The target is a CSD domain-containing protein.

Target sequence: MIKGTVDRYNEQNGFGFIKSETGENIFVHYTGIEMSGYKSLKPGQEVEFVIVEGQKGPQAARVRPVEQPVAGTTETSEETPNK

Starting nanobody: QVQLQESGGGLVQPGGSLRLSCAASGFTFRSYTDYWVRQAPEKGLEWVSTILSISGKAYYKDSVKGRFTVSRDNAKNTLYLQMNSLKPEDAAQYYCARIYDDEETGDLYEYRGQGTQVTVSS

Predicted starting complex, target first:
């Protein structure tokens, strides 16, 4: 996953651009947004994504909001506790 | 009154070369991406190459890597596509396209030129 920040997103037209870590603007279409319930991005929003290169060229895919840093994870054990 | 005008197409033998040009005018620049697409008679639009305006980083469809080179001359506001080792499969109408930020409306728009024809035949 690559990290970036949403530069522009047009909800009416369903596309926009994500500024990558290198400062490049990467095209995103709403179909590449991986969110439950809504497919909207806001300028300044931090996201993670992959770049796909195919029949439609380079674009962001699997775009999702970056979760808060897990700076206090209390993961005690994996796994289902006991019975 | 934005305009993209493609030129440089023509008839070439297999293995030959062509250089396409795309002159841009009338654009208010904010954030944009320039790219080439093509359409063969029996196929839909197919992406060929993209050049990012900030770094000049180029991306290519796998089938043209090593044969095509996209470039941009900012002083002339012109996009180029150098096509080498042309194959019959490359014959198509080639279009340059731009996505740009319209400050007045706050919307993103896509503009595509009229295209220039590339024919590859022996």
């Amino acid at each position: 996953m690559i990290k970036g920040t949403v530069d522009r997103y047009n909800e009416q037209n369903g596309f926009g651009f994500i500024k990558s870590e290198t400062g490049e603007n990467i095209f995103v279409h709403y179909t590449g947004i991986e969110m439950s319930g809504y497919k909207s991005l806001k300028p300044g929003q931090e996201v993670e994504f992959v770049i796909v290169e195919g029949q439609k060229g380079p674009q962001a895919a699997r775009v999702r909001p970056v979760e808060q840093p897990v700076a206090g994870t209390t993961e005690t054990s994996e796994e289902t506790p006991n019975k | 009154q934005v305009q993209l005008q493609e030129s440089g197409g023509g008839l070439v033998q297999p293995g030959g070369s062509l250089r396409l040009s795309c002159a841009a005018s009338g654009f208010t620049f904010r954030s944009y991406t320039d790219y080439w697409v093509r359409q063969a008679p029996e196929k839909g639009l197919e992406w060929v190459s993209t050049i990012l305006s900030i770094s000049g980083k180029a991306y290519y469809k796998d089938s043209v890597k090593g044969r095509f080179t996209v470039s941009r001359d900012n002083a002339k506001n012109t996009l180029y596509l150098q096509m080498n080792s042309l194959k019959p499969e490359d014959a198509a109408q080639y279009y340059c396209a731009r996505i740009y930020d319209d400050e007045e409306t706050g919307d993103l728009y896509e503009y595509r030129g009229q295209g220039t024809q590339v024919t590859v035949s022996s």

Every structure and binding change here is computed rather than measured, reflecting how a structure prediction model rates each variant's interface.

The first variant makes Y59T in the binder's CDR2. The starting design has no reliable placement on the target, so Tyr59 has no contacts to report. Here is the call for Y59T: predicted binding is down. The variant cannot be placed reliably either, leaving the drop unexplained. The starting design remains the template, the best design so far, on which the next variant is built.

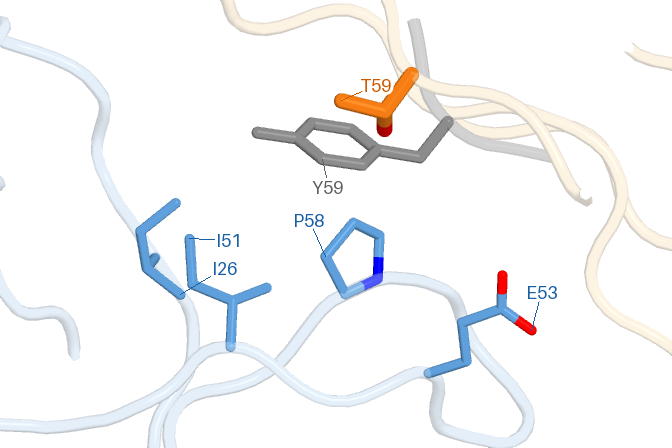
Y59T with target Ile26, Ile51, Glu53 and Pro58; in close-ups the old side chain is gray, the new one orange and target residues blue. Throughout, dashed lines are the polar contacts of just the one model drawn; the discussion ignores those that don't recur across predictions.

Next come Y32R in CDR1, L52Y in CDR2 and Y109S in CDR3, again replacing residues with no assignable contacts. When it comes to this trio, modelled binding gets better, and a definite pose emerges. Binder Arg32 forms a salt bridge with target Asp7, rests on Phe17 and hydrogen bonds to Asn25, despite the nearby positive charge of target Arg8. Binder Tyr52 hydrogen bonds to the backbone of target Pro58, while Ser109 only grazes target Phe15. The new polar contacts plausibly fix the orientation, though no mutation is tested alone. All three enter the template.

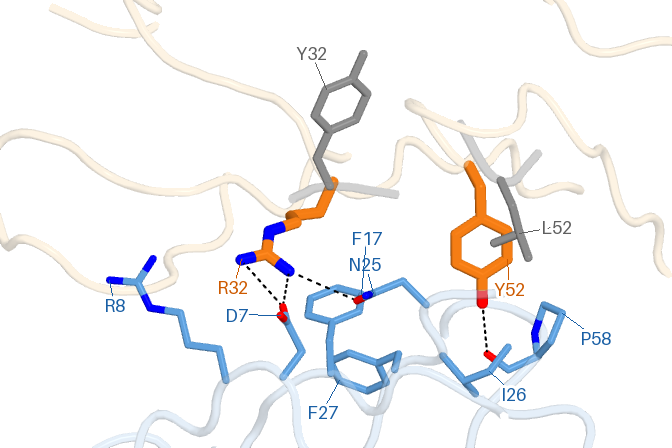
Y32R and L52Y with target Asp7, Arg8, Phe17, Asn25 and Pro58.

R32L, A58P and E110D change the arginine paired with target Asp7, a CDR2 alanine without lasting contacts, and a CDR3 glutamate paired with target Lys56. If the binder undergoes these mutations, the complex is expected to form less readily. The pose becomes uncertain again. Leucine cannot make a salt bridge, but the shorter aspartate or the rigid proline could also be responsible. The template is unchanged.

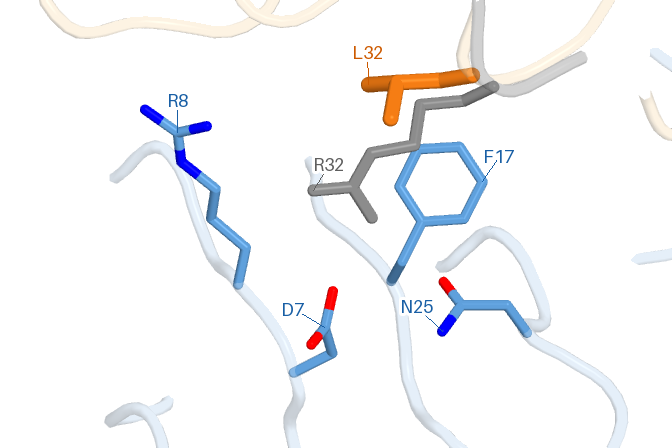
R32L laid onto the earlier pose, with target Asp7, Arg8, Phe17 and Asn25.

T33M replaces a CDR1 threonine that lies against target Phe17. With T33M applied, predicted binding is enhanced. Met33 keeps that contact and also reaches target Phe27 and Lys56. Its longer, flexible, nonpolar side chain probably fills space between the two rings and the lysine's hydrocarbon stem. Met33 joins the template.

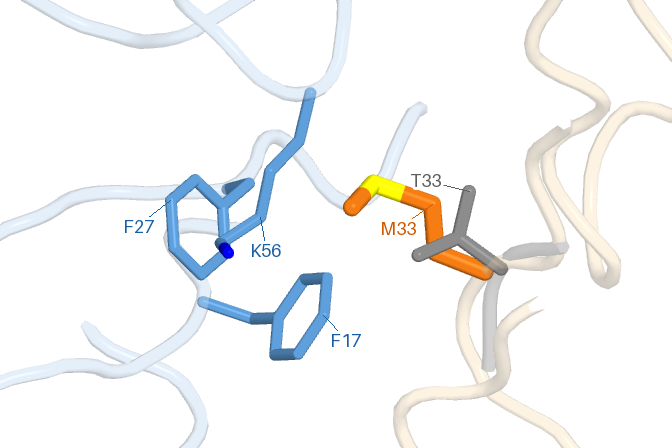
T33M with target Phe17, Phe27 and Lys56.

S55G removes a CDR2 side chain that has no consistent contact with the target. The computed interface for S55G is likely about as good as the template's. Glycine makes no lasting contact either, suggesting the serine hydroxyl contributes little. The template keeps Ser55.

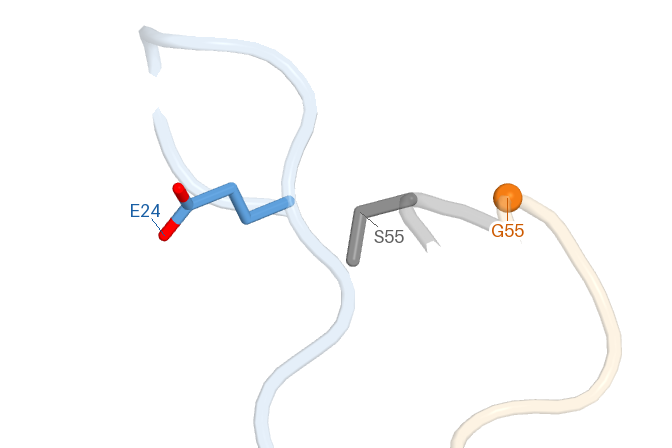
S55G with target Glu24.

S55Y now comes with D101E, G106E and L108Y in CDR3. Binder Asp101 forms a salt bridge with target Arg8, and Gly106 makes a backbone hydrogen bond to it. Binder Leu108 covers target Arg8, Phe15, Gly16 and Phe17, with a backbone hydrogen bond to Asn10. Predicted binding with these four worsens.

Glu101 retains its bridge, but Glu106 only brushes target Arg8 and Asn10, and binder Asp107 loses its own bridge to Arg8. Tyr108 covers the same patch with its backbone bond moved to target Asn13, while Tyr55 skims target Gly23 and Glu24. A loosened network around target Arg8 is a reasonable explanation. None is kept.

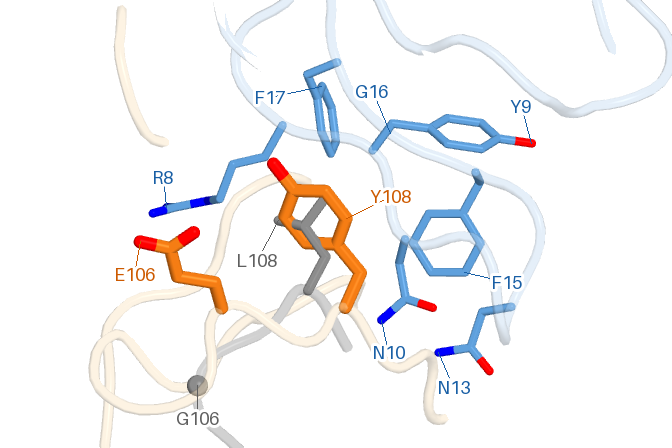
L108Y and G106E with target Arg8, Asn10, Asn13, Phe15 and Phe17.

S55T puts a branched side chain in place of the same noncontacting serine. Here is the call for S55T: modelled binding is flat. Threonine also finds no steady partner, so small residues seem interchangeable here. Ser55 stays.

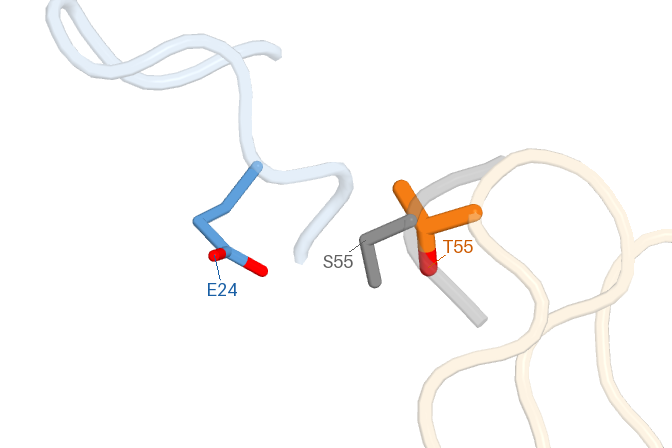
S55T with target Glu24.

The next variant combines S31V, I54D, S109Y and E110D. Binder Ser31 in CDR1 and Ile54 in CDR2 have no stable contacts, Ser109 grazes target Phe15, and Glu110 pairs with target Lys56. When it comes to this set, predicted binding stays about where it was.

Asp54 hydrogen bonds to target Asn25, Asp110 keeps the bridge and leans on target Phe15, and Val31 and Tyr109 add little contact. Target Asn10 now meets binder Leu108 instead of Asp107, which also loses its bridge to target Arg8. Gains and losses may cancel, and the template stands.

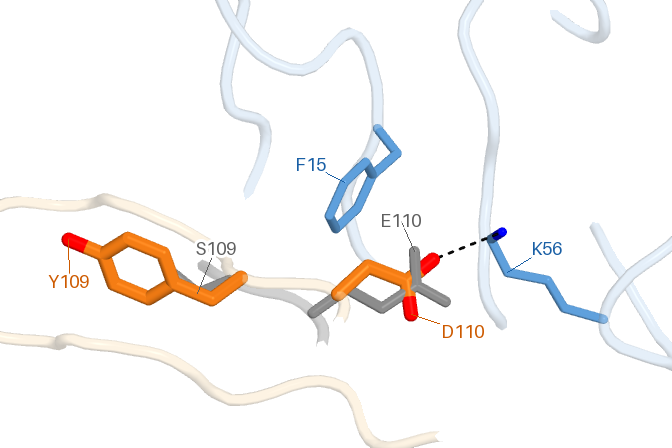
E110D and S109Y with target Phe15 and Lys56.

F29G removes a CDR1 ring that makes no sustained contact with the target. If the binder undergoes F29G, the complex is predicted to form more readily. Gly29 has no partner either, but binder Ile99 in CDR3 now settles against target Lys56. The effect appears indirect: less bulk or a freer backbone may let the loops adjust, though the contacts do not establish how. Gly29 is carried forward.

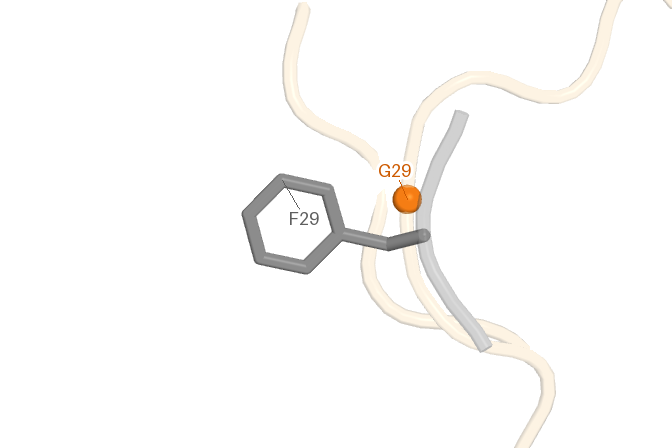
F29G, with no target residue close enough to draw.

Y35I, T50A, Y59H and D101S span all three CDRs. Binder Tyr35 lies against target Lys56, Thr50 hydrogen bonds to that lysine's backbone, Tyr59 rests on target Pro58, and Asp101 pairs with target Arg8. With these applied, predicted binding is sharply reduced.

Ile35 and His59 preserve their packing partners, but Ala50 and Ser101 hardly reach theirs. Alanine has no hydroxyl and serine no charge, so the missing hydrogen bond and salt bridge are likely contributors. The template is retained.

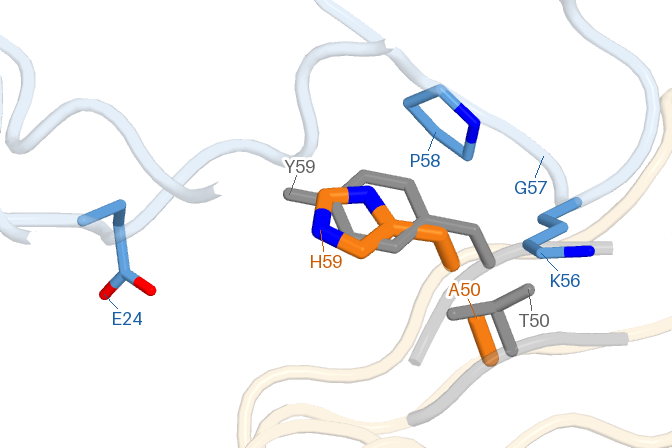
Y59H and T50A with target Glu24, Lys56, Gly57 and Pro58.

Y35G, T50Y, Y52S and L108Y follow. Binder Tyr35 and Thr50 engage target Lys56, Tyr52 touches target Asn25 and Ile26 and bonds to the Pro58 backbone, and Leu108 covers the target's Phe15 and Phe17 patch. The computed interface is likely far worse than the template's. No dependable pose remains. Removing two rings while inserting two elsewhere probably spoils the shape match, and nothing is carried forward.

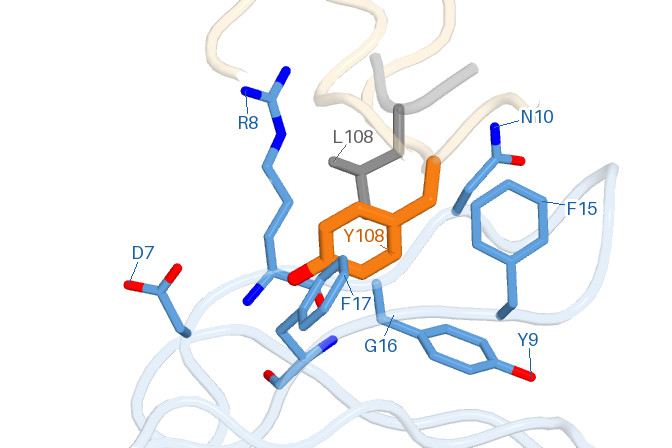
L108Y laid onto the earlier pose, with target Arg8, Asn10, Phe15, Gly16 and Phe17.

R32Y, K57R and E110D alter the partners of target Asp7 and Lys56, plus a CDR2 lysine that just reaches target Glu24. Modelled binding with this combination worsens. Tyr32 hydrogen bonds to target Asp7 and lies against Arg8, Phe17 and Asn25. Arg57 gains a salt bridge to target Glu24 and Asp110 keeps its own, while binder Asp107 leaves target Asn10. Losing the charge pair at position 32 may outweigh the gains, but the other mutations could share the blame. The template stays.

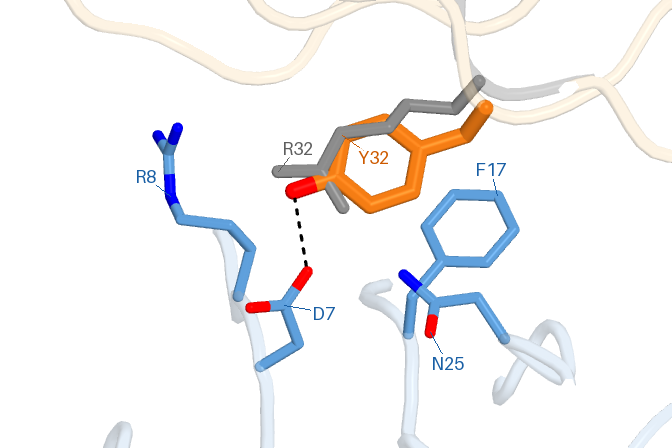
R32Y with target Asp7, Arg8, Phe17 and Asn25.

E110D alone shortens the acid paired with target Lys56 by one methylene. Here is the call for E110D: predicted binding is down. The bridge survives, but binder Asp107 loses contact with target Asn10, and Leu108 leaves target Gly16 while gaining a backbone hydrogen bond to Asn13. The shorter reach may tug CDR3 out of position, a cost perhaps masked by companion mutations in the earlier neutral variant. Glu110 is kept.

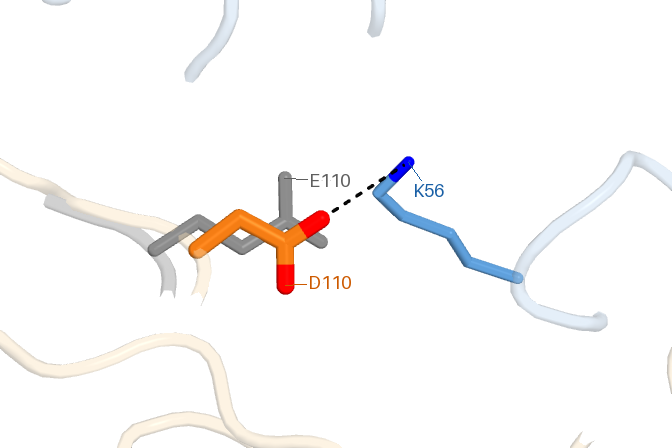
E110D with target Lys56.

S31V, S53L, I54D and T105Y change peripheral residues across the three CDRs. Only Ile54 touches the target, lightly, at Asn25. Now, when it comes to these four, predicted binding gets better.

Tyr105 hydrogen bonds to target Gln12, Asp54 grazes target Asn25, and Val31 and Leu53 find no steady partners. Binder Tyr52 trades target Ile26 for Phe17 and gains a hydrogen bond to the Phe27 backbone. Both the longer reach at position 105 and the reseated Tyr52 could help, but their effects cannot be separated. All four mutations enter the template.

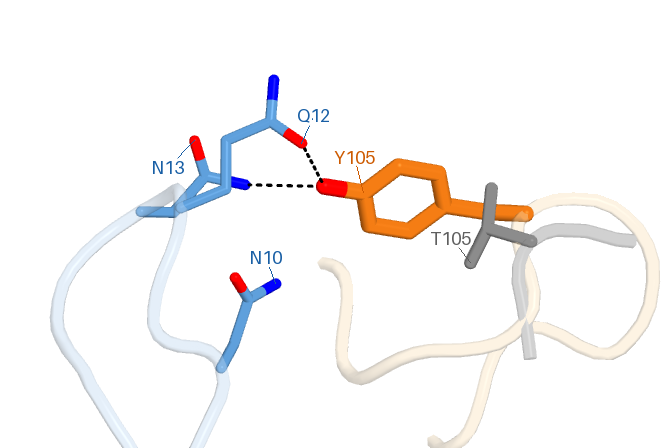
T105Y with target Asn10, Gln12 and Asn13.

Y35D, D101E and G106Q replace the ring against target Lys56 and two partners of target Arg8. If the binder undergoes these mutations, the complex is expected to form much less readily. Glu101 and Gln106 maintain their bonds, and binder Ile99 gains target Phe15. However, Asp35 disengages, binder Thr50 loses its hydrogen bond to the Lys56 backbone, and framework Trp47 loses target Glu53. The damage seems centred on the missing ring, suggesting that an opposite charge is no substitute for packing against this lysine. None is adopted.

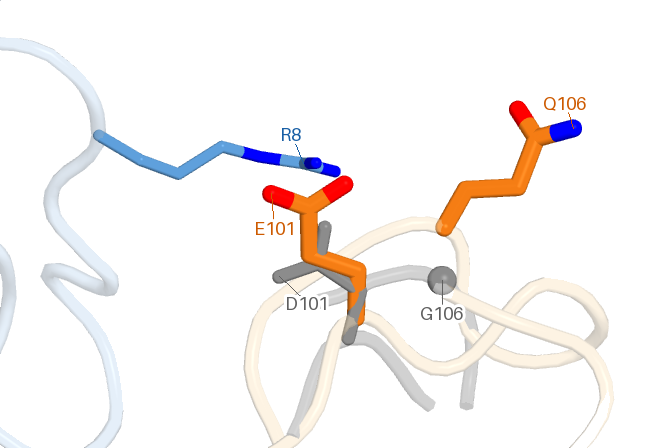
D101E and G106Q with target Arg8.

Next are R32H, K57N, Y59R and S109I. In this template, binder Arg32 and Lys57 form salt bridges with target Asp7 and Glu24, Tyr59 rests on target Pro58, and Ser109 skims target Phe15. With these applied, modelled binding is greatly reduced.

His32 keeps target Phe17 and hydrogen bonds to Asn25, Asn57 hydrogen bonds to target Glu24, and Arg59 and Ile109 keep the old contacts. Both salt bridges are gone, along with binder Tyr52's hold on target Phe17 and Phe27 and Gly106's bond to target Arg8. These losses together probably explain the drop, and the template is unchanged.

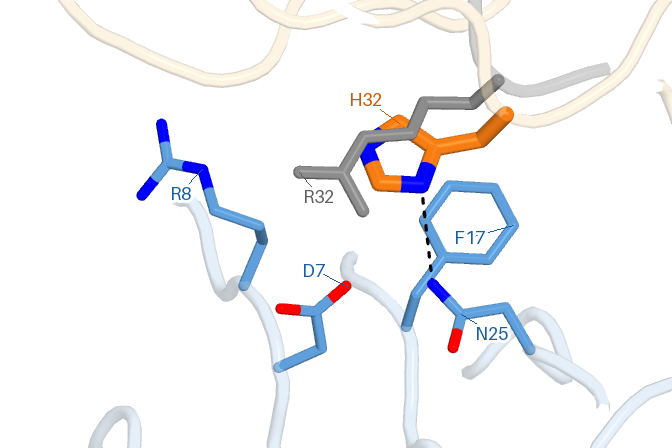
R32H with target Asp7, Arg8, Phe17 and Asn25.

R30S, D54T, S55T and S109Y change residues at the rim. Binder Arg30 brushes target Asp7 and Asn25, Asp54 brushes that same asparagine, Ser109 grazes target Phe15, and Ser55 has no partner. The computed interface is likely worse than the template's.

Ser30, Thr54 and Thr55 make no lasting contacts, and Tyr109 only skims target Asn10, Asn13 and Phe15. Binder Asp107 and Leu108 gain hydrogen bonds to target Asn10 and Asn13, but Tyr52 loses target Phe17 and Phe27, and Tyr105 loses target Gln12. Rim residues may help position those two tyrosines. The template stands.

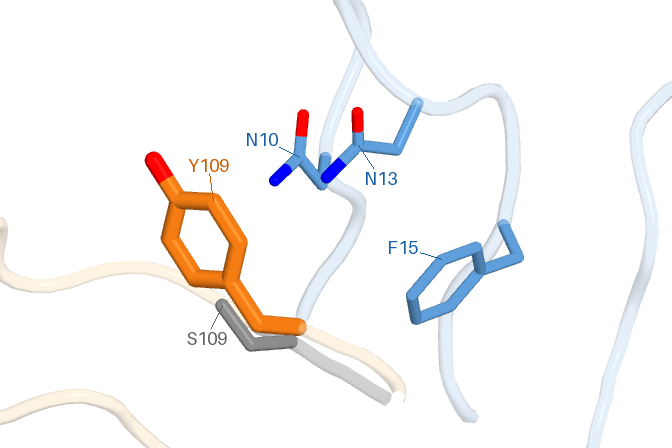
S109Y with target Asn10, Asn13 and Phe15.

The best design overall carries F29G, S31V, Y32R, T33M, L52Y, S53L, I54D, T105Y and Y109S. It has a confidently modelled interface and is predicted to bind far better than the start.

Final sequence: QVQLQESGGGLVQPGGSLRLSCAASGFTGRVRMDYWVRQAPEKGLEWVSTIYLDSGKAYYKDSVKGRFTVSRDNAKNTLYLQMNSLKPEDAAQYYCARIYDDEEYGDLSEYRGQGTQVTVSS

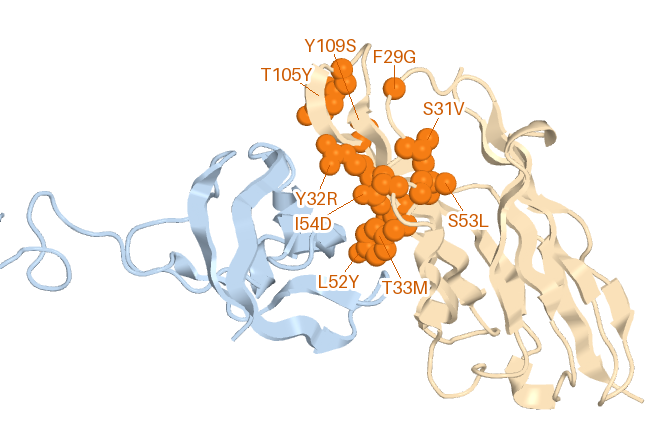
The final complex, with the target pale blue, the binder pale orange and side chains that differ from the start as orange spheres.

Against this target, the predictions favor a nonpolar centre ringed by complementary charges. Binder Met33, Ile99 and Leu108 cover the target's exposed Phe15, Phe17 and Phe27, with Tyr52 adding a ring and a hydrogen bond to the target backbone. The target's stretch from Glu53 to Pro58 suits the aromatics of binder Tyr35, Trp47 and Tyr59 and the small hydroxyl side chain of Thr50.

Around that centre, the favored pattern has positive binder residues at 32, 57 and 61 facing target Asp7, Glu24 and Glu53. Acids at binder positions 101 and 107 meet target Arg8, supported by Gly106's backbone bond, while Glu110 reaches target Lys56 and Tyr105 reaches target Gln12. Glycine at binder position 29 seems to help indirectly, and position 55 tolerates small residues.

The predictions argue against shortening Glu110 and, on evidence from combined mutations only, against replacing Arg32, Tyr35 or Thr50 or enlarging Leu108. They favor keeping the surrounding network intact, since a mutation can preserve its own contact while its neighbours lose theirs.